# Fitting a nanobody to a RelE/ParE family toxin

The surface this nanobody covers belongs to an Actinomycetes toxin of the RelE/ParE family, part of a type II toxin-antitoxin system. Its strands display a tryptophan among other hydrophobic side chains, with an aspartate-rich loop nearby and a helical stretch carrying an arginine and a proline.

Target sequence: MSDSLWPVRLSPKALAVLDVLPEHAREMLRDVMDIAGRDPWSFPPFDSRDPDGEDVRAAAVGHLTAVYWINRPAGRLYVIDVIWLG

Starting nanobody: QVQLQESGGGLVQPGGSLRLSCAASGFTYSFAQISWVRQAPGEGREWVSTIIGKYDLMYYADSVKGRFTIARDNVKNTLYLLMDSLKSDDTAVYYCARRPLSRDGGTYWGQGTQVTVSS

The two are predicted to dock like this:
């Protein structure tokens, strides 16, 4: 059952960052979230030392990191934050 | 062993308020990821709200945003759902649920508490 595509929703914080990202960083975000939507646990935990952190993941590519929450009850990924270091 | 027990449901008129409680044993809410999920008769389970305790983040389904508040009391090890401006569409059995500890593990569920919004 893990082959289902998970819809992705951005938090208000993540949306604010998206508005100021350059186009190539927006494409990076789209790409990593497409991968996460197909297999939410394919990226590592955001905090690998947190025993309850299994469902909060960090998808990093270049200088972009998307922090997302796997909302299992809703069947949806929720982007908590987007970090862009230029 | 993880155990969850919901309480605080009841019959209320539209526009009314209720506070649901979820008492936990076998873990502490300080760092836990816990959800409220509801199920109306003849329907599937609908996610209502989640607290991600480690980051102190709270999320709500669009259907309840602005009306419901998730909260916790770490001293009493209890999770709350404060429900305001209740509507008939909110009628359901409400469960608290703890996410599994692994990607393939089972969710821990309470027995549920009935909320009925009727005039």
């Amino acid at each position: 059952m893990s082959d289902s595509l998970w819809p992705v929703r951005l938090s208000p914080k993540a949306l604010a960052v998206l508005d100021v990202l350059p186009e190539h960083a927006r494409e990076m975000l789209r790409d990593v979230m497409d991968i996460a939507g197909r297999d939410p646990w394919s990226f590592p935990p955001f905090d690998s030392r947190d025993p309850d952190g299994e469902d909060v993941r960090a998808a990093a590519v270049g200088h972009l990191t998307a922090v997302y929450w796997i909302n299992r009850p809703a069947g949806r990924l929720y982007v908590i934050d987007v970090i862009w270091l230029g | 062993q993880v155990q969850l027990q919901e309480s605080g449901g009841g019959l209320v008129q539209p526009g009314g308020s209720l506070r649901l409680s979820c008492a936990a044993s076998g873990f502490t809410y300080s760092f836990a990821q816990i959800s409220w999920v509801r199920q109306a008769p003849g329907e599937g389970r609908e996610w209502v709200s989640t607290i991600i305790g480690k980051y102190d983040l709270m999320y709500y389904a669009d259907s309840v945003k602005g009306r419901f508040t998730i909260a916790r009391d770490n001293v009493k090890n209890t999770l709350y759902l404060l429900m305001d401006s209740l509507k008939s569409d909110d009628t359901a059995v409400y469960y608290c649920a703890r996410r599994p500890l692994s990607r393939d593990g089972g969710t821990y569920w309470g027995q549920g508490t009935q909320v009925t919004v009727s005039s």

All structures and binding effects described here are computed predictions, not laboratory measurements. Residues are numbered sequentially along each chain, without an antibody numbering scheme.

At the start, binder Q33, W47, T50, I52 and Y59 surround target W69. Binder K54, R98 and R99 form salt bridges with the acidic loop, and CDR3 also reaches target R72. Each trial mutates the reference, meaning the best design so far, and is compared with it.

## Trial 1: T50A + Y55I + D104E

With T50A + Y55I + D104E, the nanobody is predicted to bind far more weakly. In the reference, CDR2 residue T50 rests on target W69 and Y55 on target F46 and V56, while D104 in CDR3 has no steady partner. Smaller CDR2 side chains may leave gaps, but the variant cannot be placed reliably, and no single mutation can be blamed.

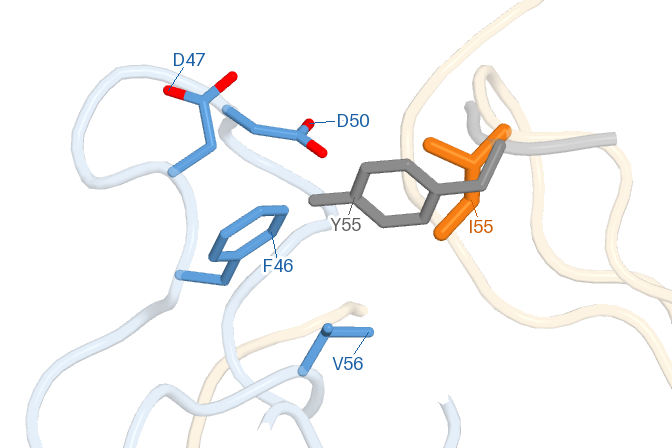
Y55I near target F46 and V56, with the variant laid onto the reference pose, the old side chain gray, the new one orange and target residues blue. These views use one predicted model apiece and draw its polar contacts as dashes; some don't hold up in repeat predictions, and the text doesn't count them.

## Trial 2: T50I

T50I alone is expected to make a much weaker binder. Threonine sits against target W69, whereas the isoleucine variant has no dependable binding pose. Isoleucine adds bulk and removes a hydroxyl, so this spot may be short of room or may need the polar group.

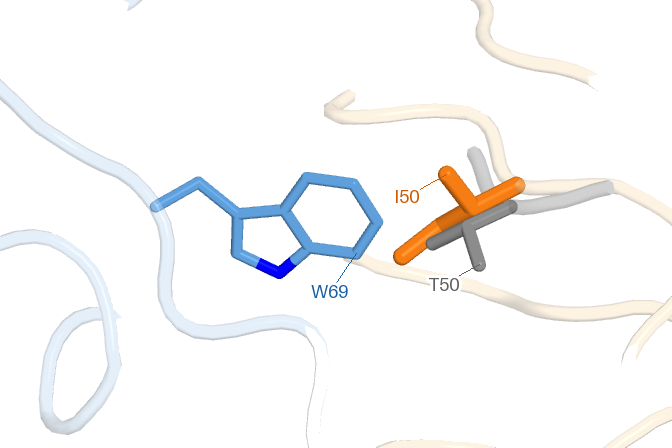
T50I beside target W69.

## Trial 3: Q33L + K54H

Q33L + K54H leaves predicted binding about the same, and the reference stays. In CDR1, position 33 trades its contact with target W69 for a hydrogen bond from its backbone to target D52. At 54, histidine replaces the salt bridge to target D47 with a hydrogen bond and still touches target D50. These exchanges may roughly balance.

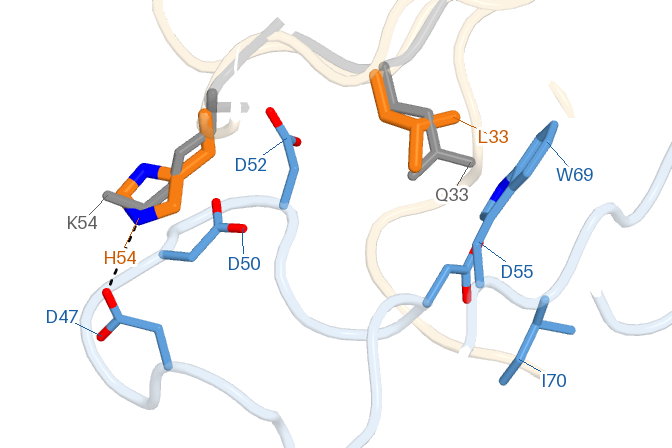
K54H and Q33L with target D47, D50, D52 and W69.

## Trial 4: Y55T + Y59F + D104R

The Y55T + Y59F + D104R variant is predicted to bind more weakly. It removes the ring that meets target F46 and V56, takes the hydroxyl off the tyrosine lying against target W69 and Y78, and reverses a CDR3 charge. Lost aromatic packing is a plausible cost, though there is no trustworthy pose to confirm it.

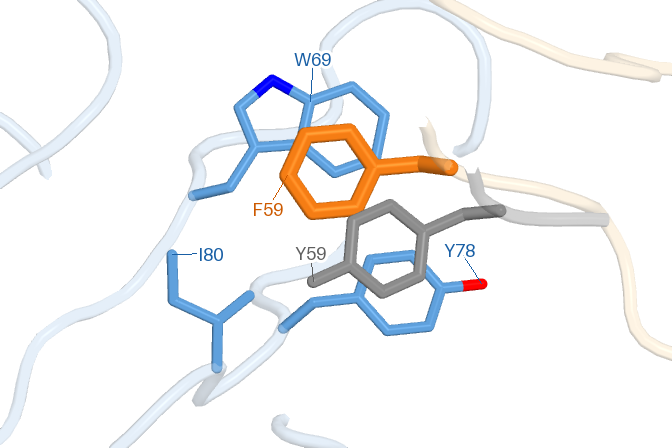
Y59F among target W69, Y78 and I80.

## Trial 5: F31N + R99G

F31N + R99G is predicted to bind more tightly and becomes the reference. Binder position 31 only grazes target D52, before and after. Glycine at 99 gives up arginine's salt bridge and hydrogen bond to target D52 and its packing against target D55, but also removes a positive charge near target R72. Relief from that repulsion may outweigh the losses, especially as binder R98 already pairs with the same D52.

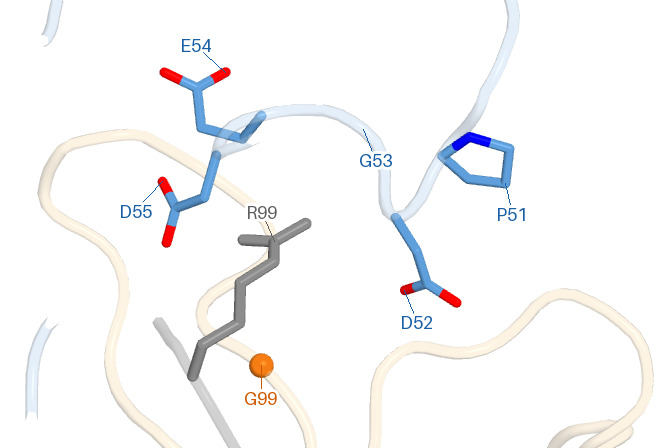
R99G beside the target loop from P51 to D55.

## Trial 6: R98F + P100N

A far weaker binder is expected from R98F + P100N. The reference uses R98 for a salt bridge to target D52 and P100 to lean on target R72, while the variant's placement is uncertain. Phenylalanine cannot pair with an acid, and losing proline may loosen CDR3, so either could contribute.

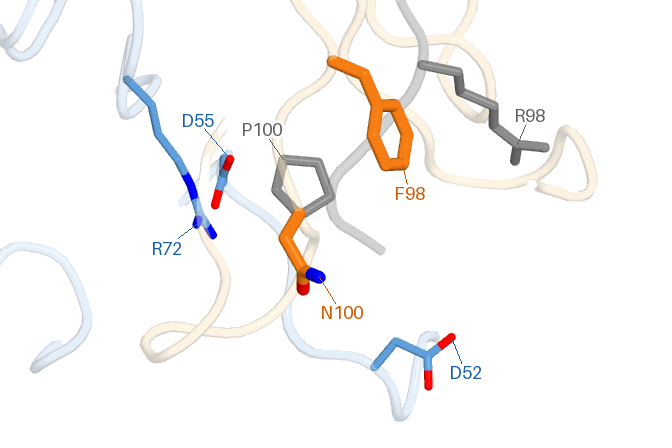
P100N and R98F with target D52, D55 and R72.

## Trial 7: Y55F

Carrying only Y55F, the nanobody is predicted to bind more weakly. Tyrosine touches target F46, and phenylalanine reaches target V56 and I80 as well. Elsewhere, binder W47 loses target Y78 and binder K54 loses target D50, although R98 gains packing on target D52. The hydroxyl seems useful, but the contacts at 55 do not show why.

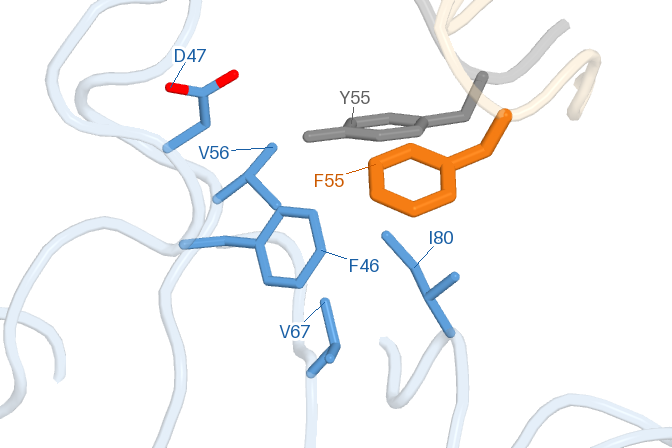
Y55F among target F46, D47, V56 and I80.

## Trial 8: K54I + L101D

K54I + L101D is expected to be a much weaker binder. In the reference, K54 pairs with target D47 and L101 lies against target D52. The variant yields no reliable pose, but both mutations make the binder more negative beside an acidic loop, which probably disfavors the approach.

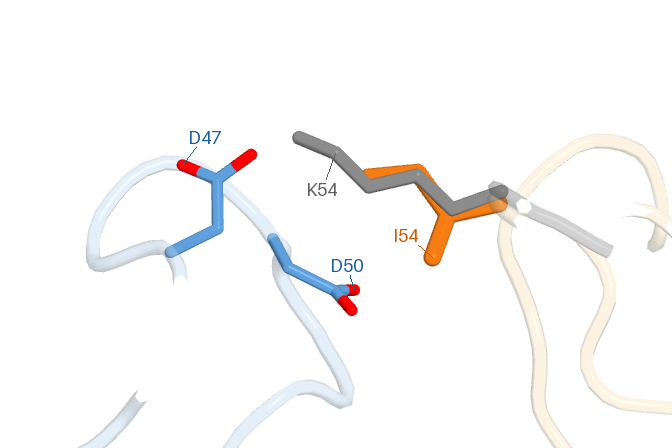
K54I facing target D47 and D50.

## Trial 9: I52L

With I52L, the design is predicted to bind more tightly, and the mutation is carried forward. Both isomers contact target W69. Nearby, binder Y55 picks up target V56, while binder W47 lets go of target Y78. Leucine branches farther from the backbone, which may let CDR2 settle better on the hydrophobic patch.

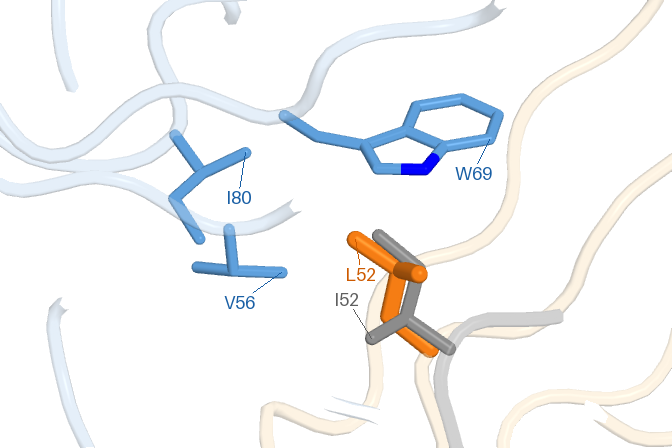
I52L beside target V56, W69 and I80.

## Trial 10: Q33E + L52I

Q33E + L52I is predicted to bind far more weakly. In the current reference, Q33 touches target D52 and hydrogen-bonds to it through the binder's backbone. Glutamate instead packs against and hydrogen-bonds to target W69, bringing a negative charge close to target D55. Isoleucine keeps the tryptophan contact but undoes the previous gain, and charge repulsion plausibly adds to that cost.

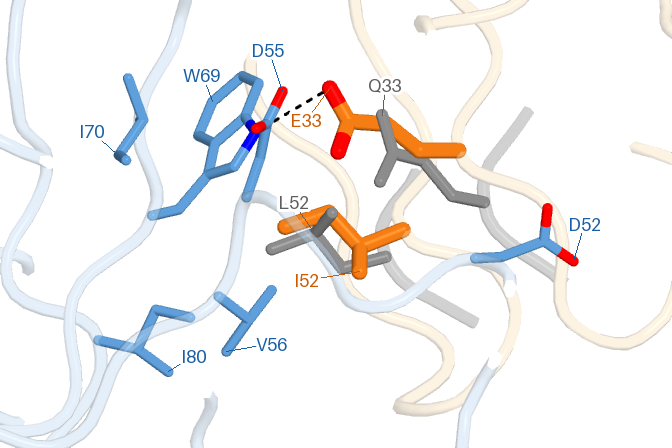
Q33E and L52I with target D52, D55 and W69.

## Trial 11: Y55F + G99L + L101N

Together, Y55F + G99L + L101N are expected to give a much weaker binder. Position 55 keeps its partners, but CDR3 rearranges: L99 meets target R72 and P73, and position 101 leaves target P73 for P51 and D52. Despite these new contacts, binder Q33 and R98 both lose their hold on target D52. That disruption may compound Y55F, which is unfavorable alone in trial 7.

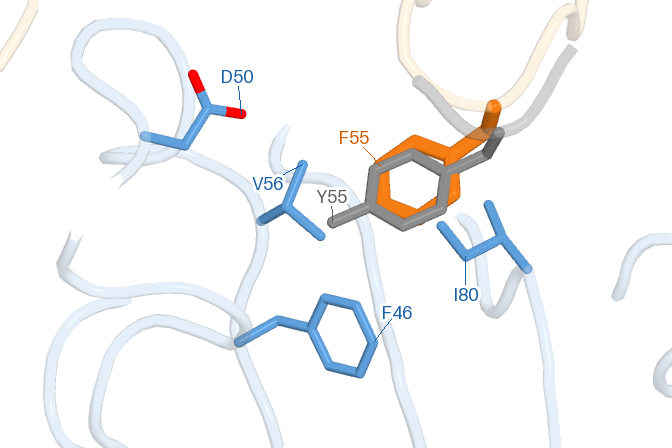
Y55F near target F46, D50, V56 and I80.

## Trial 12: L52R

The L52R variant is predicted to bind far more weakly. Leucine lies against target W69, and with arginine no convincing complex emerges. A long, charged side chain is probably hard to bury on this hydrophobic patch, even with acidic residues in the neighborhood.

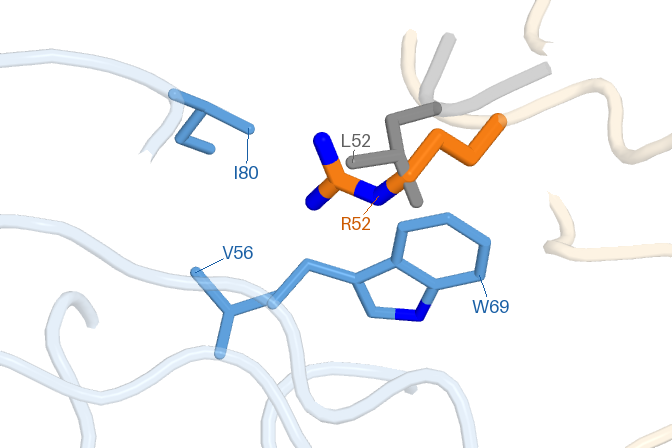
L52R beside target V56, W69 and I80.

## Trial 13: A32V + Y55N + Y59F

A32V + Y55N + Y59F is expected to be a far weaker binder. Where Y55 covers target F46, V56 and I80, asparagine merely brushes I80. Binder F59 retains the tyrosine's partners, and position 32 stays at the fringe of target D52. The missing ring at 55 is the likeliest cause, though it is not tested separately.

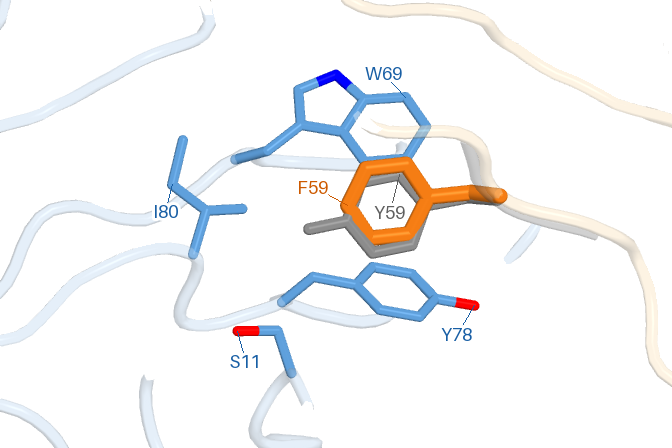
Y59F with target S11, W69, Y78 and I80.

## Trial 14: A32L + Y55V + Y59N

With A32L + Y55V + Y59N, the nanobody is predicted to bind much more weakly. V55 keeps target F46 and I80 but misses V56, and N59 keeps target W69 but misses Y78 and I80. Binder L32 hardly engages the target. Removing both rings appears to leave the hydrophobic patch poorly covered.

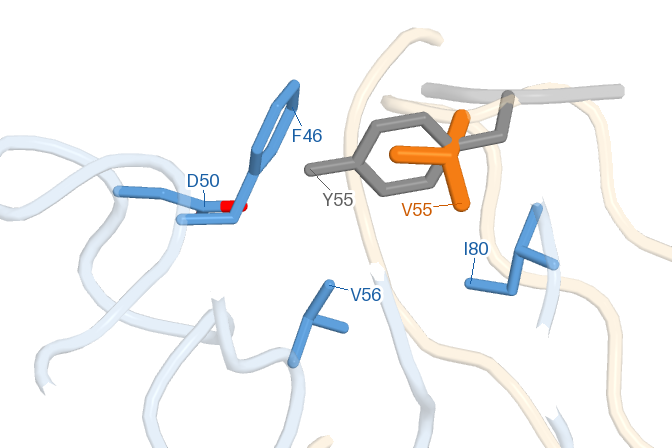
Y55V near target F46, V56 and I80.

## Trial 15: G99R

G99R is expected to make a weaker binder. Glycine scarcely reaches target D52, whereas arginine restores both the salt bridge to it and the like charge near target R72. This isolates one half of trial 5 and suggests that arginine here costs more, through repulsion or crowding, than its salt bridge returns.

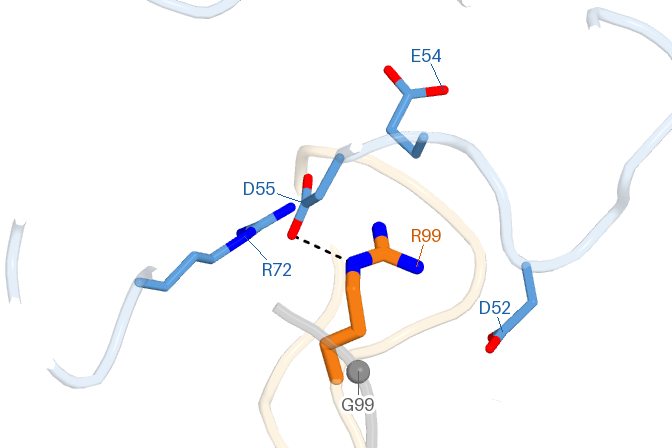
G99R with target D52, E54, D55 and R72, the old binder laid onto the new pose.

## Trial 16: L52I + G99A + L101K

L52I + G99A + L101K is predicted to bind more tightly and takes over as the reference. I52 still meets target W69, and A99 lightly touches target D55. Position 101 leaves target P73 to skim P51, D52 and E54, while binder V37 and W47 gain target P73 and Y78, respectively. Lysine may suit the acidic loop, and alanine may steady CDR3 with little bulk, but their effects cannot be separated.

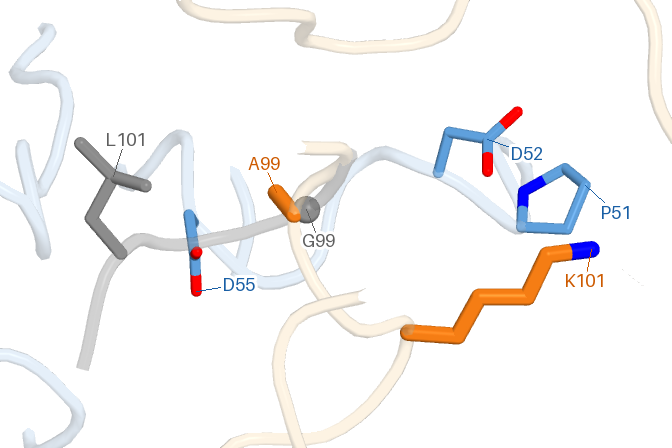
L101K and G99A near target P51, D52 and D55, the old binder laid onto the new pose.

## The best design: F31N + R99A + L101K

The trial 16 design ranks highest. It differs from the start by F31N + R99A + L101K, has a confidently modelled interface, and is predicted to bind far more tightly than the starting nanobody.

Final sequence: QVQLQESGGGLVQPGGSLRLSCAASGFTYSNAQISWVRQAPGEGREWVSTIIGKYDLMYYADSVKGRFTIARDNVKNTLYLLMDSLKSDDTAVYYCARAPKSRDGGTYWGQGTQVTVSS

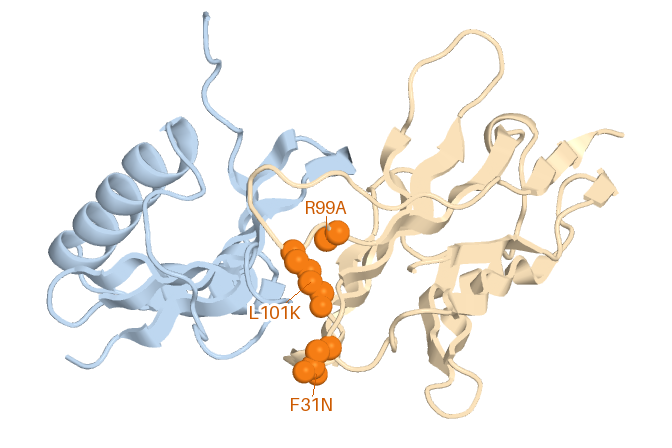
The whole final complex, with the target pale blue, the binder pale orange and side chains that differ from the start as orange spheres.

## What this target wants

The predictions favor a close-fitting, uncharged cover for target W69 and its hydrophobic neighbors, supplied by binder W47, T50, position 52, Y55, L57 and Y59. Threonine is preferred to isoleucine at 50. Leucine beats isoleucine at 52 in a direct comparison, although the best design has isoleucine. Every variant that replaces Y55 or Y59 fares worse, but only Y55 is tested alone.

Along the acidic loop, the predictions favor well-placed positive charge: binder K54 against target D47, binder R98 against target D52, and perhaps lysine at 101. Histidine at 54 appears tolerable alongside Q33L. Position 99 does best with glycine or alanine, while binder P100 and the backbone of S102 and R103 hold target R72.

The changes to avoid are arginine at 52 or 99, extra bulk at 50, loss of the CDR2 tyrosines and, probably, acidic side chains at 33 or 101.